Mutations in an antibody Fv designed against a DUF2283 protein

The target is a DUF2283 domain-containing protein from Cyanophyceae: MDNLKIYHDQQAKTLTIWFDDPQKEFLVDEVEENLSLIKDQQGNIIGIERLNYLGTKLDASKVEFVDF

The starting Fv, numbered sequentially along its heavy (H:) and light (L:) chains, is: VH: QVQLVQSGAEVKKPGSSVKVSCKASGGTSYRLVIGWVRQAPGQGLEWVGSVILYDGETNYARKFQGRVTITADKSSNIAYMELTSLRFEDTAVYYCARLTRRSNWPPGRGPVYGIIVWGQGTTVTVSS VL: QSALTQPPSASGSPGQSVTISCTGTYNDVGDGDYVSWYQQHAGKVPKLMIFEASKRPSGVPDRFSGSKSGNTASLTVSGLQAEDEADYYCSSSVDGAFSLVFGGGTKLTVL

A model of the two together, with the target as the first chain:
Amino acid sequence: MDNLKIYHDQQAKTLTIWFDDPQKEFLVDEVEENLSLIKDQQGNIIGIERLNYLGTKLDASKVEFVDF
Amino acid sequence: QVQLVQSGAEVKKPGSSVKVSCKASGGTSYRLVIGWVRQAPGQGLEWVGSVILYDGETNYARKFQGRVTITADKSSNIAYMELTSLRFEDTAVYYCARLTRRSNWPPGRGPVYGIIVWGQGTTVTVSS
Amino acid sequence: QSALTQPPSASGSPGQSVTISCTGTYNDVGDGDYVSWYQQHAGKVPKLMIFEASKRPSGVPDRFSGSKSGNTASLTVSGLQAEDEADYYCSSSVDGAFSLVFGGGTKLTVL
């Protein structure tokens, strides 16, 4: 999977960024308040989940790409 | 991986209490959910209850409501299960277990998969 | 009142397939999606065999498979081997809580 997927649930106030296929989800490991690592069965981090995300509705115009 | 190590076997008299500990180690989790399951000799698995280590929030199976107290020491990552007014039928192996939750995506999903890690078990024998 | 119903026993000969059912009556918002299966050999700690109704943890042989239909989850053991003789438990989460319920267990005998 080559695309970076960003999922925003405005009702639940969650923002999830996937680095791999969501179907590989095995374990959600809350590592700090409102921040979780989504892991596969091998312990690889395949996503992050931010709780209590208060940002406005996300679209492409609100994403800044910076390469160095 | 998180490992769960439980306190040693206990022999208790009827009417007394037992407190079993479960230490979680080997992980980076801020917020662990520890469940308790028991199994009497020759019987099936029976849910007792759970605790969220960070804030001490608990859920108890209705059968144990009023006799069980599950607590947590978040600084040491230890969960405790105390069962009072012990009876002969409380003789069992008591397991602690780590529960996992699901991510919020897709919305509307339940919060847990089930048990991913079991402790080694603590035998509690109630005899006169 | 939540309950999961399993047959108390099942049996098969080596090489055969056996299916163990787990039927729920309490799942008001969804059926079987959160079902896990555990294998327990006599005197041992239970071992997770299936999670999320049909997924296998790493290290579980692919002859163990899970499925669901309606309020019934099924564990199928194909290519039955002597070491598969054990007790098998299903479990499901209680909606909105960190709480589980177990089926009564199925003793699988390999003939």
């Amino acid at each position: 999977m080559d695309n970076l997927k960003i999922y925003h649930d405005q009702q639940a106030k969650t923002l999830t960024i996937w680095f791999d296929d969501p179907q590989k989800e095995f374990l959600v490991d809350e590592v700090e308040e409102n921040l979780s690592l989504i892991k596969d069965q091998q312990g690889n981090i395949i996503g992050i989940e931010r709780l209590n995300y208060l940002g406005t509705k996300l679209d492409a115009s609100k994403v800044e790409f910076v390469d160095f | 991986q998180v490992q769960l190590v439980q306190s040693g076997a206990e022999v208790k008299k009827p009417g007394s209490s037992v407190k079993v500990s479960c230490k979680a180690s080997g992980g980076t989790s801020y917020r662990l959910v520890i469940g308790w399951v028991r199994q009497a000799p020759g019987q099936g698995l029976e849910w007792v209850g759970s605790v969220i280590l960070y804030d001490g929030e608990t859920n108890y199976a209705r059968k144990f409501q009023g006799r069980v107290t599950i607590t947590a020491d978040k600084s040491s990552n230890i969960a405790y299960m105390e069962l009072t007014s012990l009876r002969f039928e409380d003789t069992a192996v008591y397991y602690c277990a780590r529960l996992t939750r699901r991510s919020n995506w897709p919305p509307g999903r339940g919060p847990v998969y089930g048990i991913i890690v079991w402790g080694q078990g603590t035998t509690v024998t109630v005899s006169s | 009142q939540s309950a999961l119903t399993q047959p108390p026993s099942a049996s098969g000969s080596p090489g055969q397939s056996v299916t163990i059912s787990c039927t729920g009556t309490y799942n008001d918002v969804g059926d079987g999606d959160y079902v896990s299966w555990y294998q327990q050999h006599a005197g041992k700690v239970p071992k997770l065999m299936i999670f999320e109704a049909s997924k296998r943890p790493s290290g579980v042989p692919d002859r163990f498979s899970g499925s669901k239909s309606g309020n019934t989850a099924s564990l199928t053991v194909s290519g039955l081997q002597a070491e598969d003789e054990a007790d098998y438990y299903c479990s499901s989460s209680v909606d909105g809580a960190f709480s589980l319920v177990f089926g009564g267990g199925t003793k699988l005998t390999v003939l």

All structures and effects described here are predicted by a model, and none has been checked by experiment.

The mutation H:P107K leaves predicted binding essentially unchanged. H:Pro107, in CDR-H3, rests against the target's Asp9, whereas lysine only grazes it. The opposite charges form no salt bridge, and the starting design remains the parent on which mutations are made.

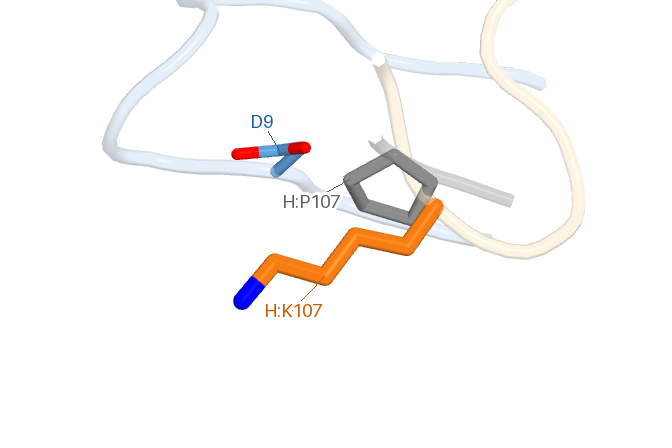
H:P107K beside target Asp9, with the old side chain gray, the new one orange and target residues blue. Here and below, any dashes link polar atoms that lie close in one sampled model; the text follows the consensus of the predictions, so the two can differ.

Combining H:N104I with H:Y113R, both in CDR-H3, also has a neutral predicted effect, and neither is kept. Isoleucine gives up the hydrogen bonds of H:Asn104 to the target's Asp9, Thr14 and Glu49. Meanwhile H:Arg113, replacing a tyrosine with no steady contact, forms a salt bridge with Glu25, and H:Arg101 gains one with Glu30. The gains and losses may cancel.

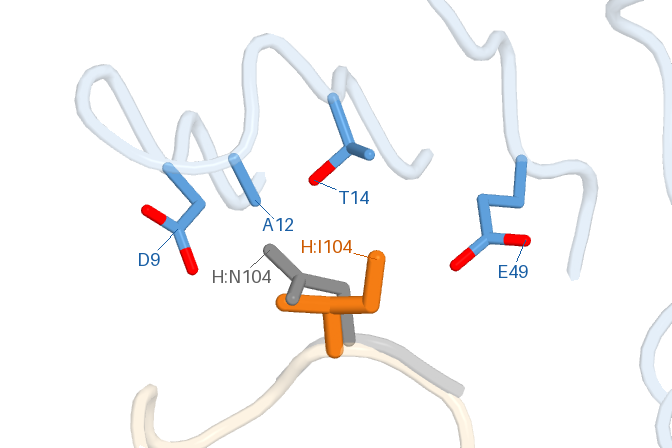
H:N104I with target Asp9, Ala12, Thr14 and Glu49.

The pair H:R102F and L:R56F is predicted to impair binding and is dropped. In the parent, H:Arg102 in CDR-H3 only brushes the target's Glu25 and Val28, while L:Arg56 in CDR-L2 bonds to Gln41 through its backbone. The mutant cannot be placed reliably, so its contacts are unknown, but losing two positive charges may be costly against so acidic a surface.

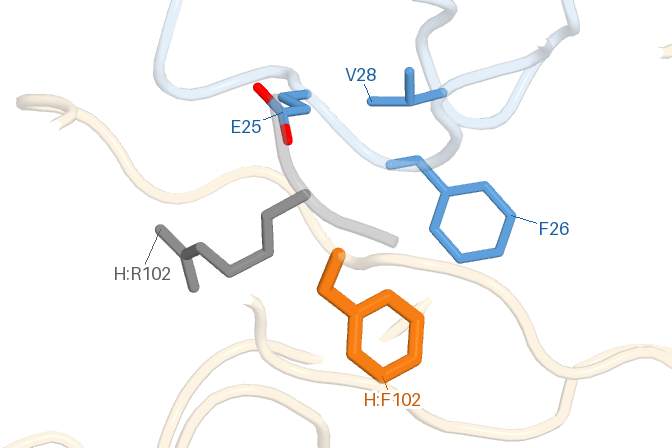
H:R102F, laid onto the parent's pose, with target Glu25, Phe26 and Val28.

With H:Y113E and L:F51Y, the modelled interaction gets weaker, and the parent stays. The framework residue L:Phe51 lies against the target's Phe26 and Gln41, and tyrosine adds a hydroxyl there. Since an arginine at H:113 can reach Glu25, a glutamate might be repelled by it. Again no dependable pose emerges, and either mutation could be responsible.

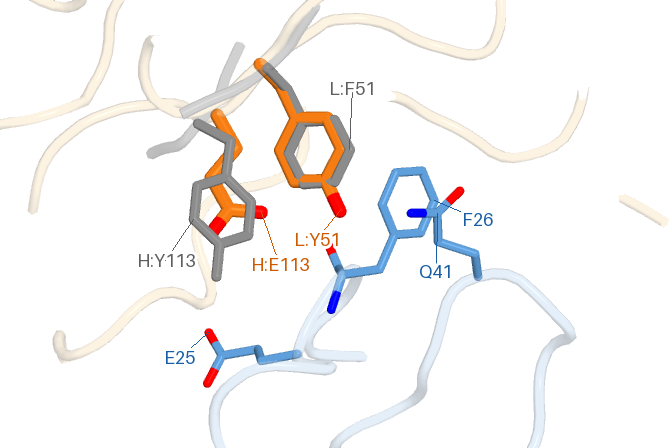
L:F51Y and H:Y113E, laid onto the parent's pose, with target Glu25, Phe26 and Gln41.

Together, H:G114R and L:R56K are predicted to improve binding, and this mutant becomes the parent. H:Gly114 in CDR-H3 makes no lasting contact, but the long arginine side chain donates a hydrogen bond to the backbone of the target's Phe26. L:Lys56 preserves both the charge and the backbone bond to Gln41, while H:Arg98 loses its packing against Leu27. The new hydrogen bond is the likelier source of the gain, though the mutations are not tested separately.

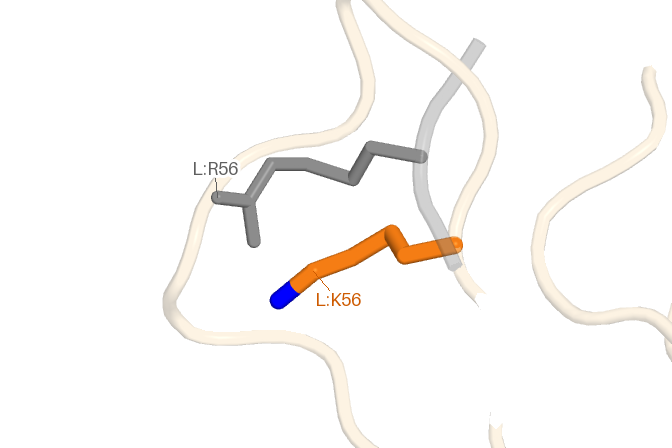
L:R56K, with no target residue close enough to be drawn.

For H:Y54K with H:P107L the predicted effect is positive, and both are carried forward. Position H:54, in CDR-H2, has no steady contact as either residue, although lysine adds a charge opposite to the target's. H:Leu107 settles against the target's Gln11, where proline had only skimmed Asp9, and the framework residue L:Leu48 now meets Phe26. H:Asn104 loses contacts with Thr14 and Glu49, and H:Trp105 leaves Tyr7. The loop appears to reseat itself, perhaps because leucine frees a backbone that proline constrained.

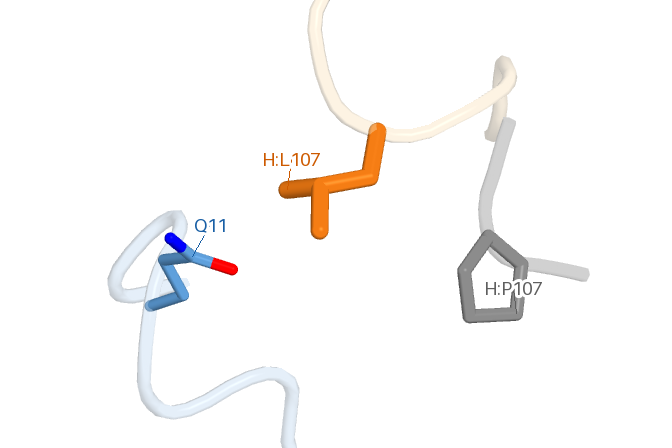
H:P107L beside target Gln11, with the old binder laid onto the new pose.

The mutant carrying H:Y30F and L:S58G is about as likely to bind as the parent, by the model, and is not retained. In CDR-H1, phenylalanine reproduces the tyrosine's backbone hydrogen bond with the target's Glu30 and its packing along Glu30 to Glu33. In CDR-L2, glycine loses the serine's side-chain bond to Gln41 but keeps the backbone one. Neither hydroxyl seems essential.

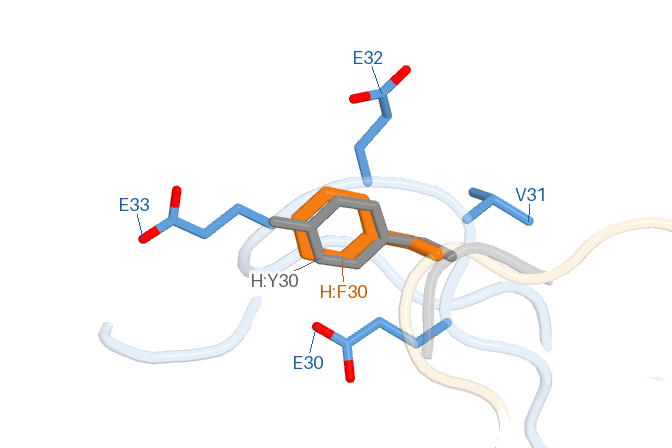
H:Y30F with target Glu30, Val31, Glu32 and Glu33.

Introducing H:S103K and L:K55N has a negative predicted effect, so the parent is unchanged. In CDR-H3, H:Lys103 trades the serine's side-chain bond to the target's Glu25 for a salt bridge with Glu49, a hydrogen bond to Thr16 and packing against Trp18 and Ile38. In CDR-L2, L:Asn55 lacks the lysine's charge and its faint contact with Gln23. The added contacts do not explain the result, although the cost of stripping water from a lysine can outweigh the bonds it makes.

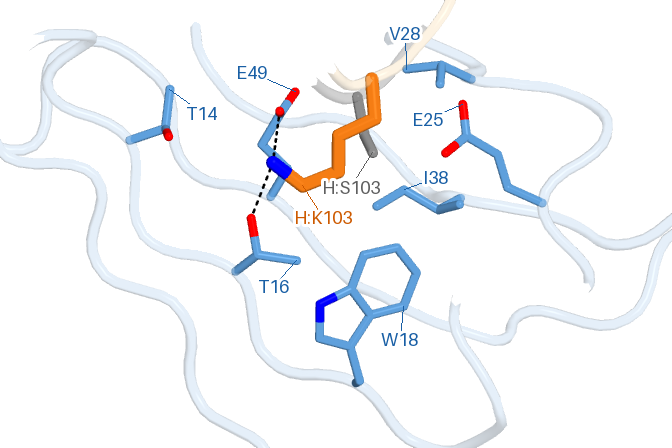
H:S103K among target Thr16, Trp18, Glu25, Ile38 and Glu49.

The reversion H:L107P, combined with H:R114T, weakens the modelled interaction and is discarded. Proline returns to the target's Asp9, H:Asn104 and H:Trp105 recover their earlier contacts, and L:Leu48 leaves Phe26. The short threonine makes no bond to the Phe26 backbone. Since H:Lys54 and L:Lys56 are still present, H:Leu107, H:Arg114 or both probably contribute to the earlier gains.

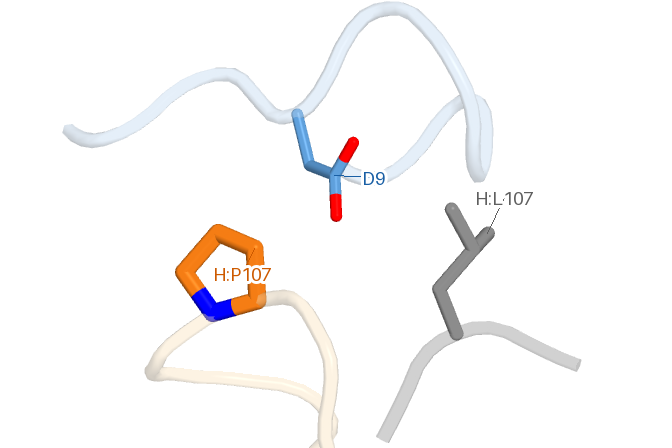
H:L107P beside target Asp9, with the old binder laid onto the new pose.

H:R101W with H:S103G is predicted to impair binding severely, and neither is kept. Tryptophan cannot replace the salt bridge from H:Arg101 to the target's Glu49, and glycine abandons the serine's bonds to Glu25 for a backbone bond to Glu49. The Fv shifts, breaking the hydrogen bonds from H:Ser29 to Asp29 and from H:Arg114 to Phe26. The original polar pair may help hold CDR-H3 in register.

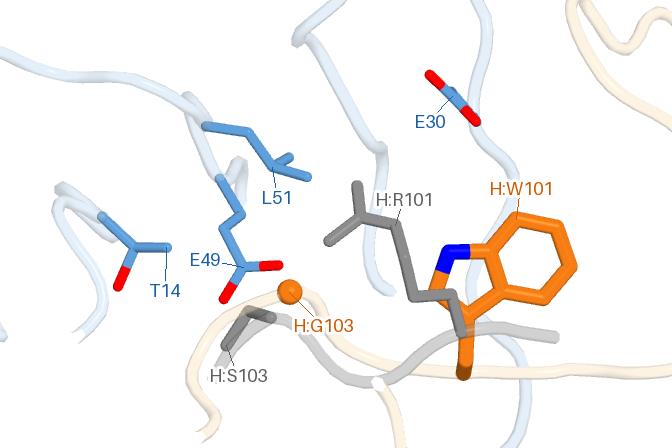
H:S103G and H:R101W with target Thr14, Glu30, Glu49 and Leu51, the old binder laid onto the new pose.

A mutant with H:R102Y and H:L107W is far less likely to bind, by the model, and is set aside. Tyrosine stays as marginal to the target's Glu25 and Val28 as arginine is, but lacks its charge. Tryptophan loses the leucine's contact with Gln11, perhaps through excess bulk, and L:Leu48 parts from Phe26.

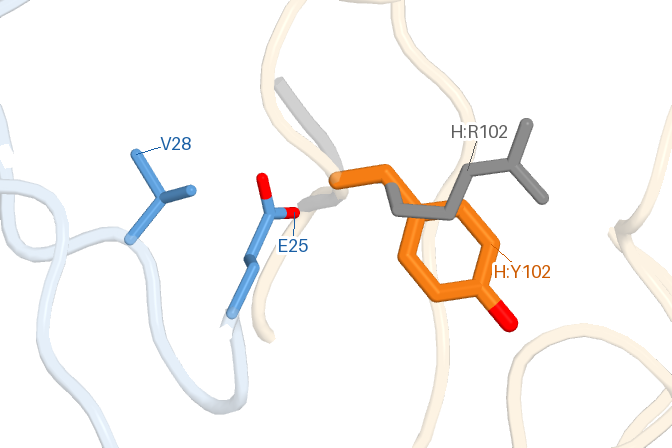
H:R102Y with target Glu25 and Val28.

When H:R102Y is paired instead with H:R114I, the predicted effect is again strongly negative, and the parent stands. The model finds no convincing placement for this Fv. The mutations remove two positive charges from CDR-H3, and an isoleucine side chain cannot donate the hydrogen bond that H:Arg114 gives to the target's Phe26.

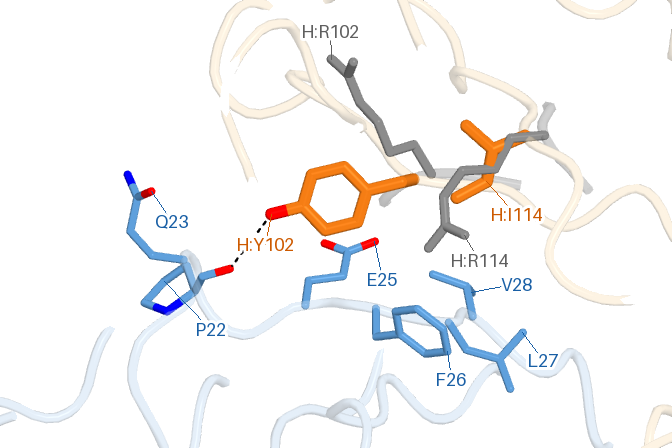
H:R102Y and H:R114I near target Gln23, Glu25, Phe26 and Val28.

L:P57A alone strengthens the modelled interaction and gives the new parent. The CDR-L2 proline lightly touches the target's Phe26 and Gln41, and alanine just reaches Gln41. The gains lie elsewhere: L:Phe51 presses against Gln41, H:Trp105 meets Ala12, and the H:Gly108 backbone bonds to Gln11, while L:Ser58 loses its side-chain bond to Gln41. Removing the proline ring may let both chains settle more closely.

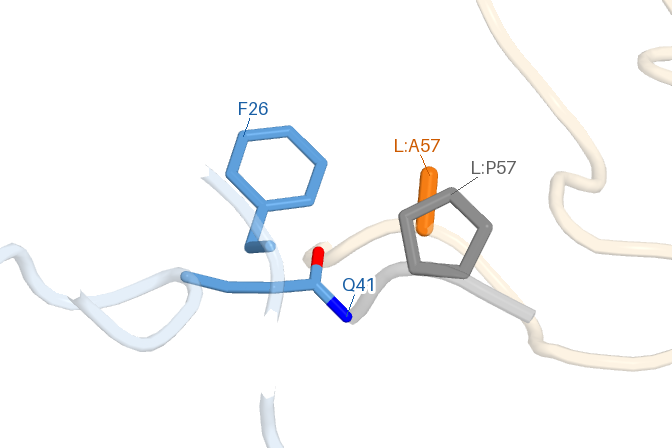
L:P57A with target Phe26 and Gln41.

With H:S29R and H:R101F, predicted binding is greatly impaired, so both are dropped. Arginine in CDR-H1 loses the serine's hydrogen bond to the target's Asp29 without forming a salt bridge, and phenylalanine forfeits the one to Glu49. The Fv moves, and H:Thr100, H:Trp105 and H:Leu107 lose their holds on Val28, Ala12 and Gln11. As with tryptophan, an aromatic ring at H:101 accompanies a displaced pose, suggesting that the arginine is an anchor.

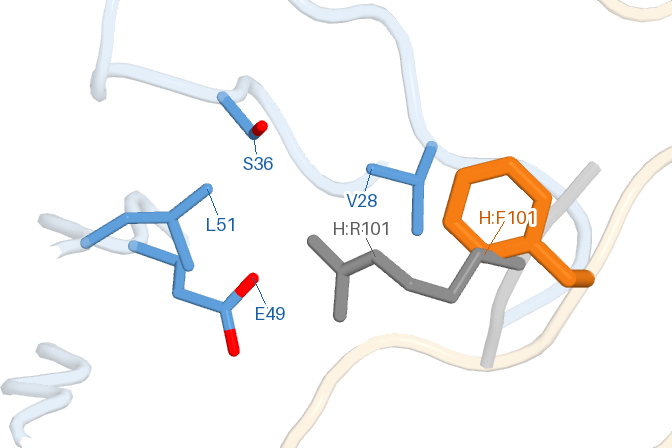
H:R101F with target Val28, Ser36, Glu49 and Leu51.

The combination of H:R102H and L:F51Y makes the modelled interaction much weaker and is not adopted. L:Tyr51 keeps the ring contacts and adds hydrogen bonds to the target's Gln41 and Glu25 backbone, while the largely uncharged H:His102 remains peripheral. However, H:Trp105 and H:Gly108 release Ala12 and Gln11, and H:Arg114 no longer packs against Phe26. New local bonds apparently fail to offset these losses.

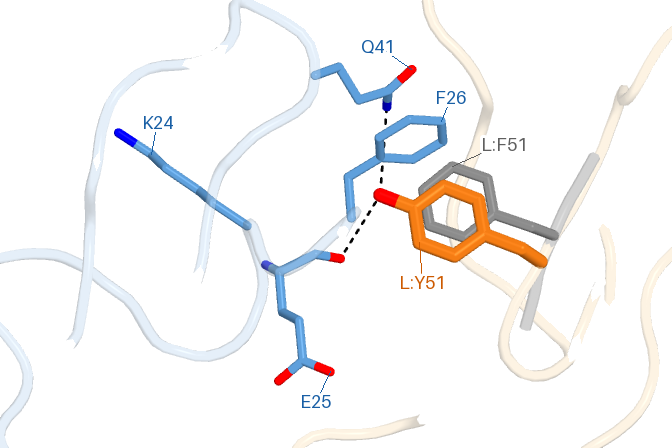
L:F51Y with target Lys24, Glu25, Phe26 and Gln41.

For H:Y30D with L:A57S the predicted effect is large and negative, and the parent is retained. Aspartate loses the tyrosine's backbone bond and broad packing, and puts a negative charge near the target's Glu30, Glu32 and Glu33. L:Ser57 makes only glancing contacts, while the bond from H:Ser29 to Asp29 and the Ala12 and H:Gly108 contacts disappear. Because phenylalanine is tolerated at H:30, the lost ring and added charge are the main suspects.

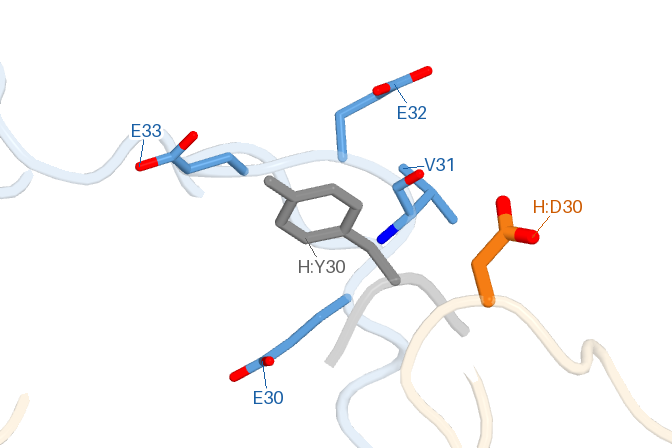
H:Y30D with target Glu30, Val31, Glu32 and Glu33.

H:R102K by itself is predicted to impair binding and is not kept. Lysine has the same charge and the same slight contact with the target's Glu25 and Val28. Yet H:Trp105, H:Leu107 and H:Gly108 let go of Ala12 and Gln11, while H:Thr100, H:Ser103 and H:Asn104 gain contacts. Charge alone thus seems insufficient, and the arginine's guanidinium group may help shape the loop.

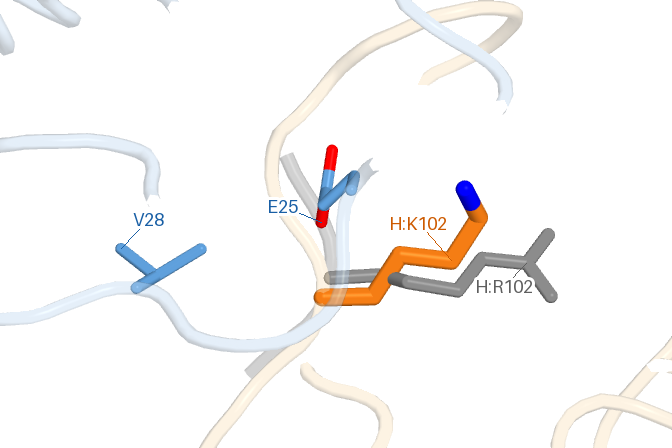
H:R102K with target Glu25 and Val28.

The best design carries H:Y54K, H:P107L, H:G114R, L:R56K and L:P57A. It is predicted to bind far better than the starting Fv, with moderate confidence in the modelled interface.

Its sequence is: VH: QVQLVQSGAEVKKPGSSVKVSCKASGGTSYRLVIGWVRQAPGQGLEWVGSVILKDGETNYARKFQGRVTITADKSSNIAYMELTSLRFEDTAVYYCARLTRRSNWPLGRGPVYRIIVWGQGTTVTVSS VL: QSALTQPPSASGSPGQSVTISCTGTYNDVGDGDYVSWYQQHAGKVPKLMIFEASKKASGVPDRFSGSKSGNTASLTVSGLQAEDEADYYCSSSVDGAFSLVFGGGTKLTVL

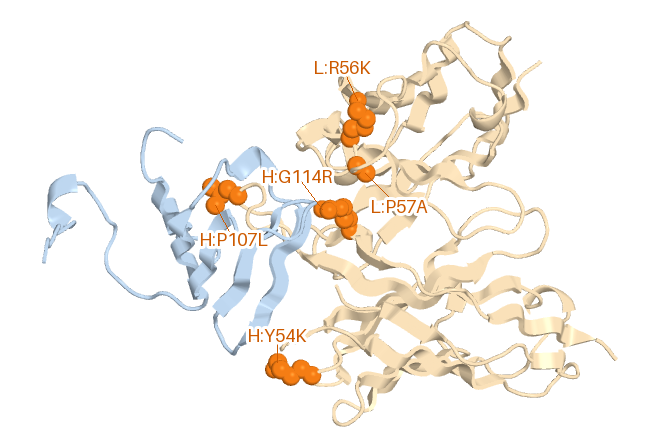
The final complex, with the target pale blue, the binder pale orange and side chains that differ from the start as orange spheres.

The predictions favor a binder that follows the target's exposed stretch from Glu25 to Glu33 with well-placed positive charges and hydrogen bonds. Arginines at H:98 and H:101 pair with Asp29 and Glu49, and H:Arg114 reaches the Phe26 backbone. Small polar residues at H:29, H:100 and H:103 bond to Asp29, Val28 and Glu25, and an aromatic ring at H:30 covers Glu30 to Glu33. Hydrophobic H:Ile116, L:Leu48 and L:Phe51 surround Phe26, while CDR-L2 holds Gln41 through its backbone and does best with alanine at L:57. At the tip of CDR-H3, H:Trp105 and H:Leu107 meet Ala12 and Gln11.

The predictions also favor keeping arginine at H:102, despite its slight contact. They disfavor aromatic replacements for the CDR-H3 arginines, acidic residues facing the target's glutamates, and tyrosine at L:51, although these are seen only in double mutants. Extra contacts at one site are no sure gain, especially when the loop loses its grip elsewhere.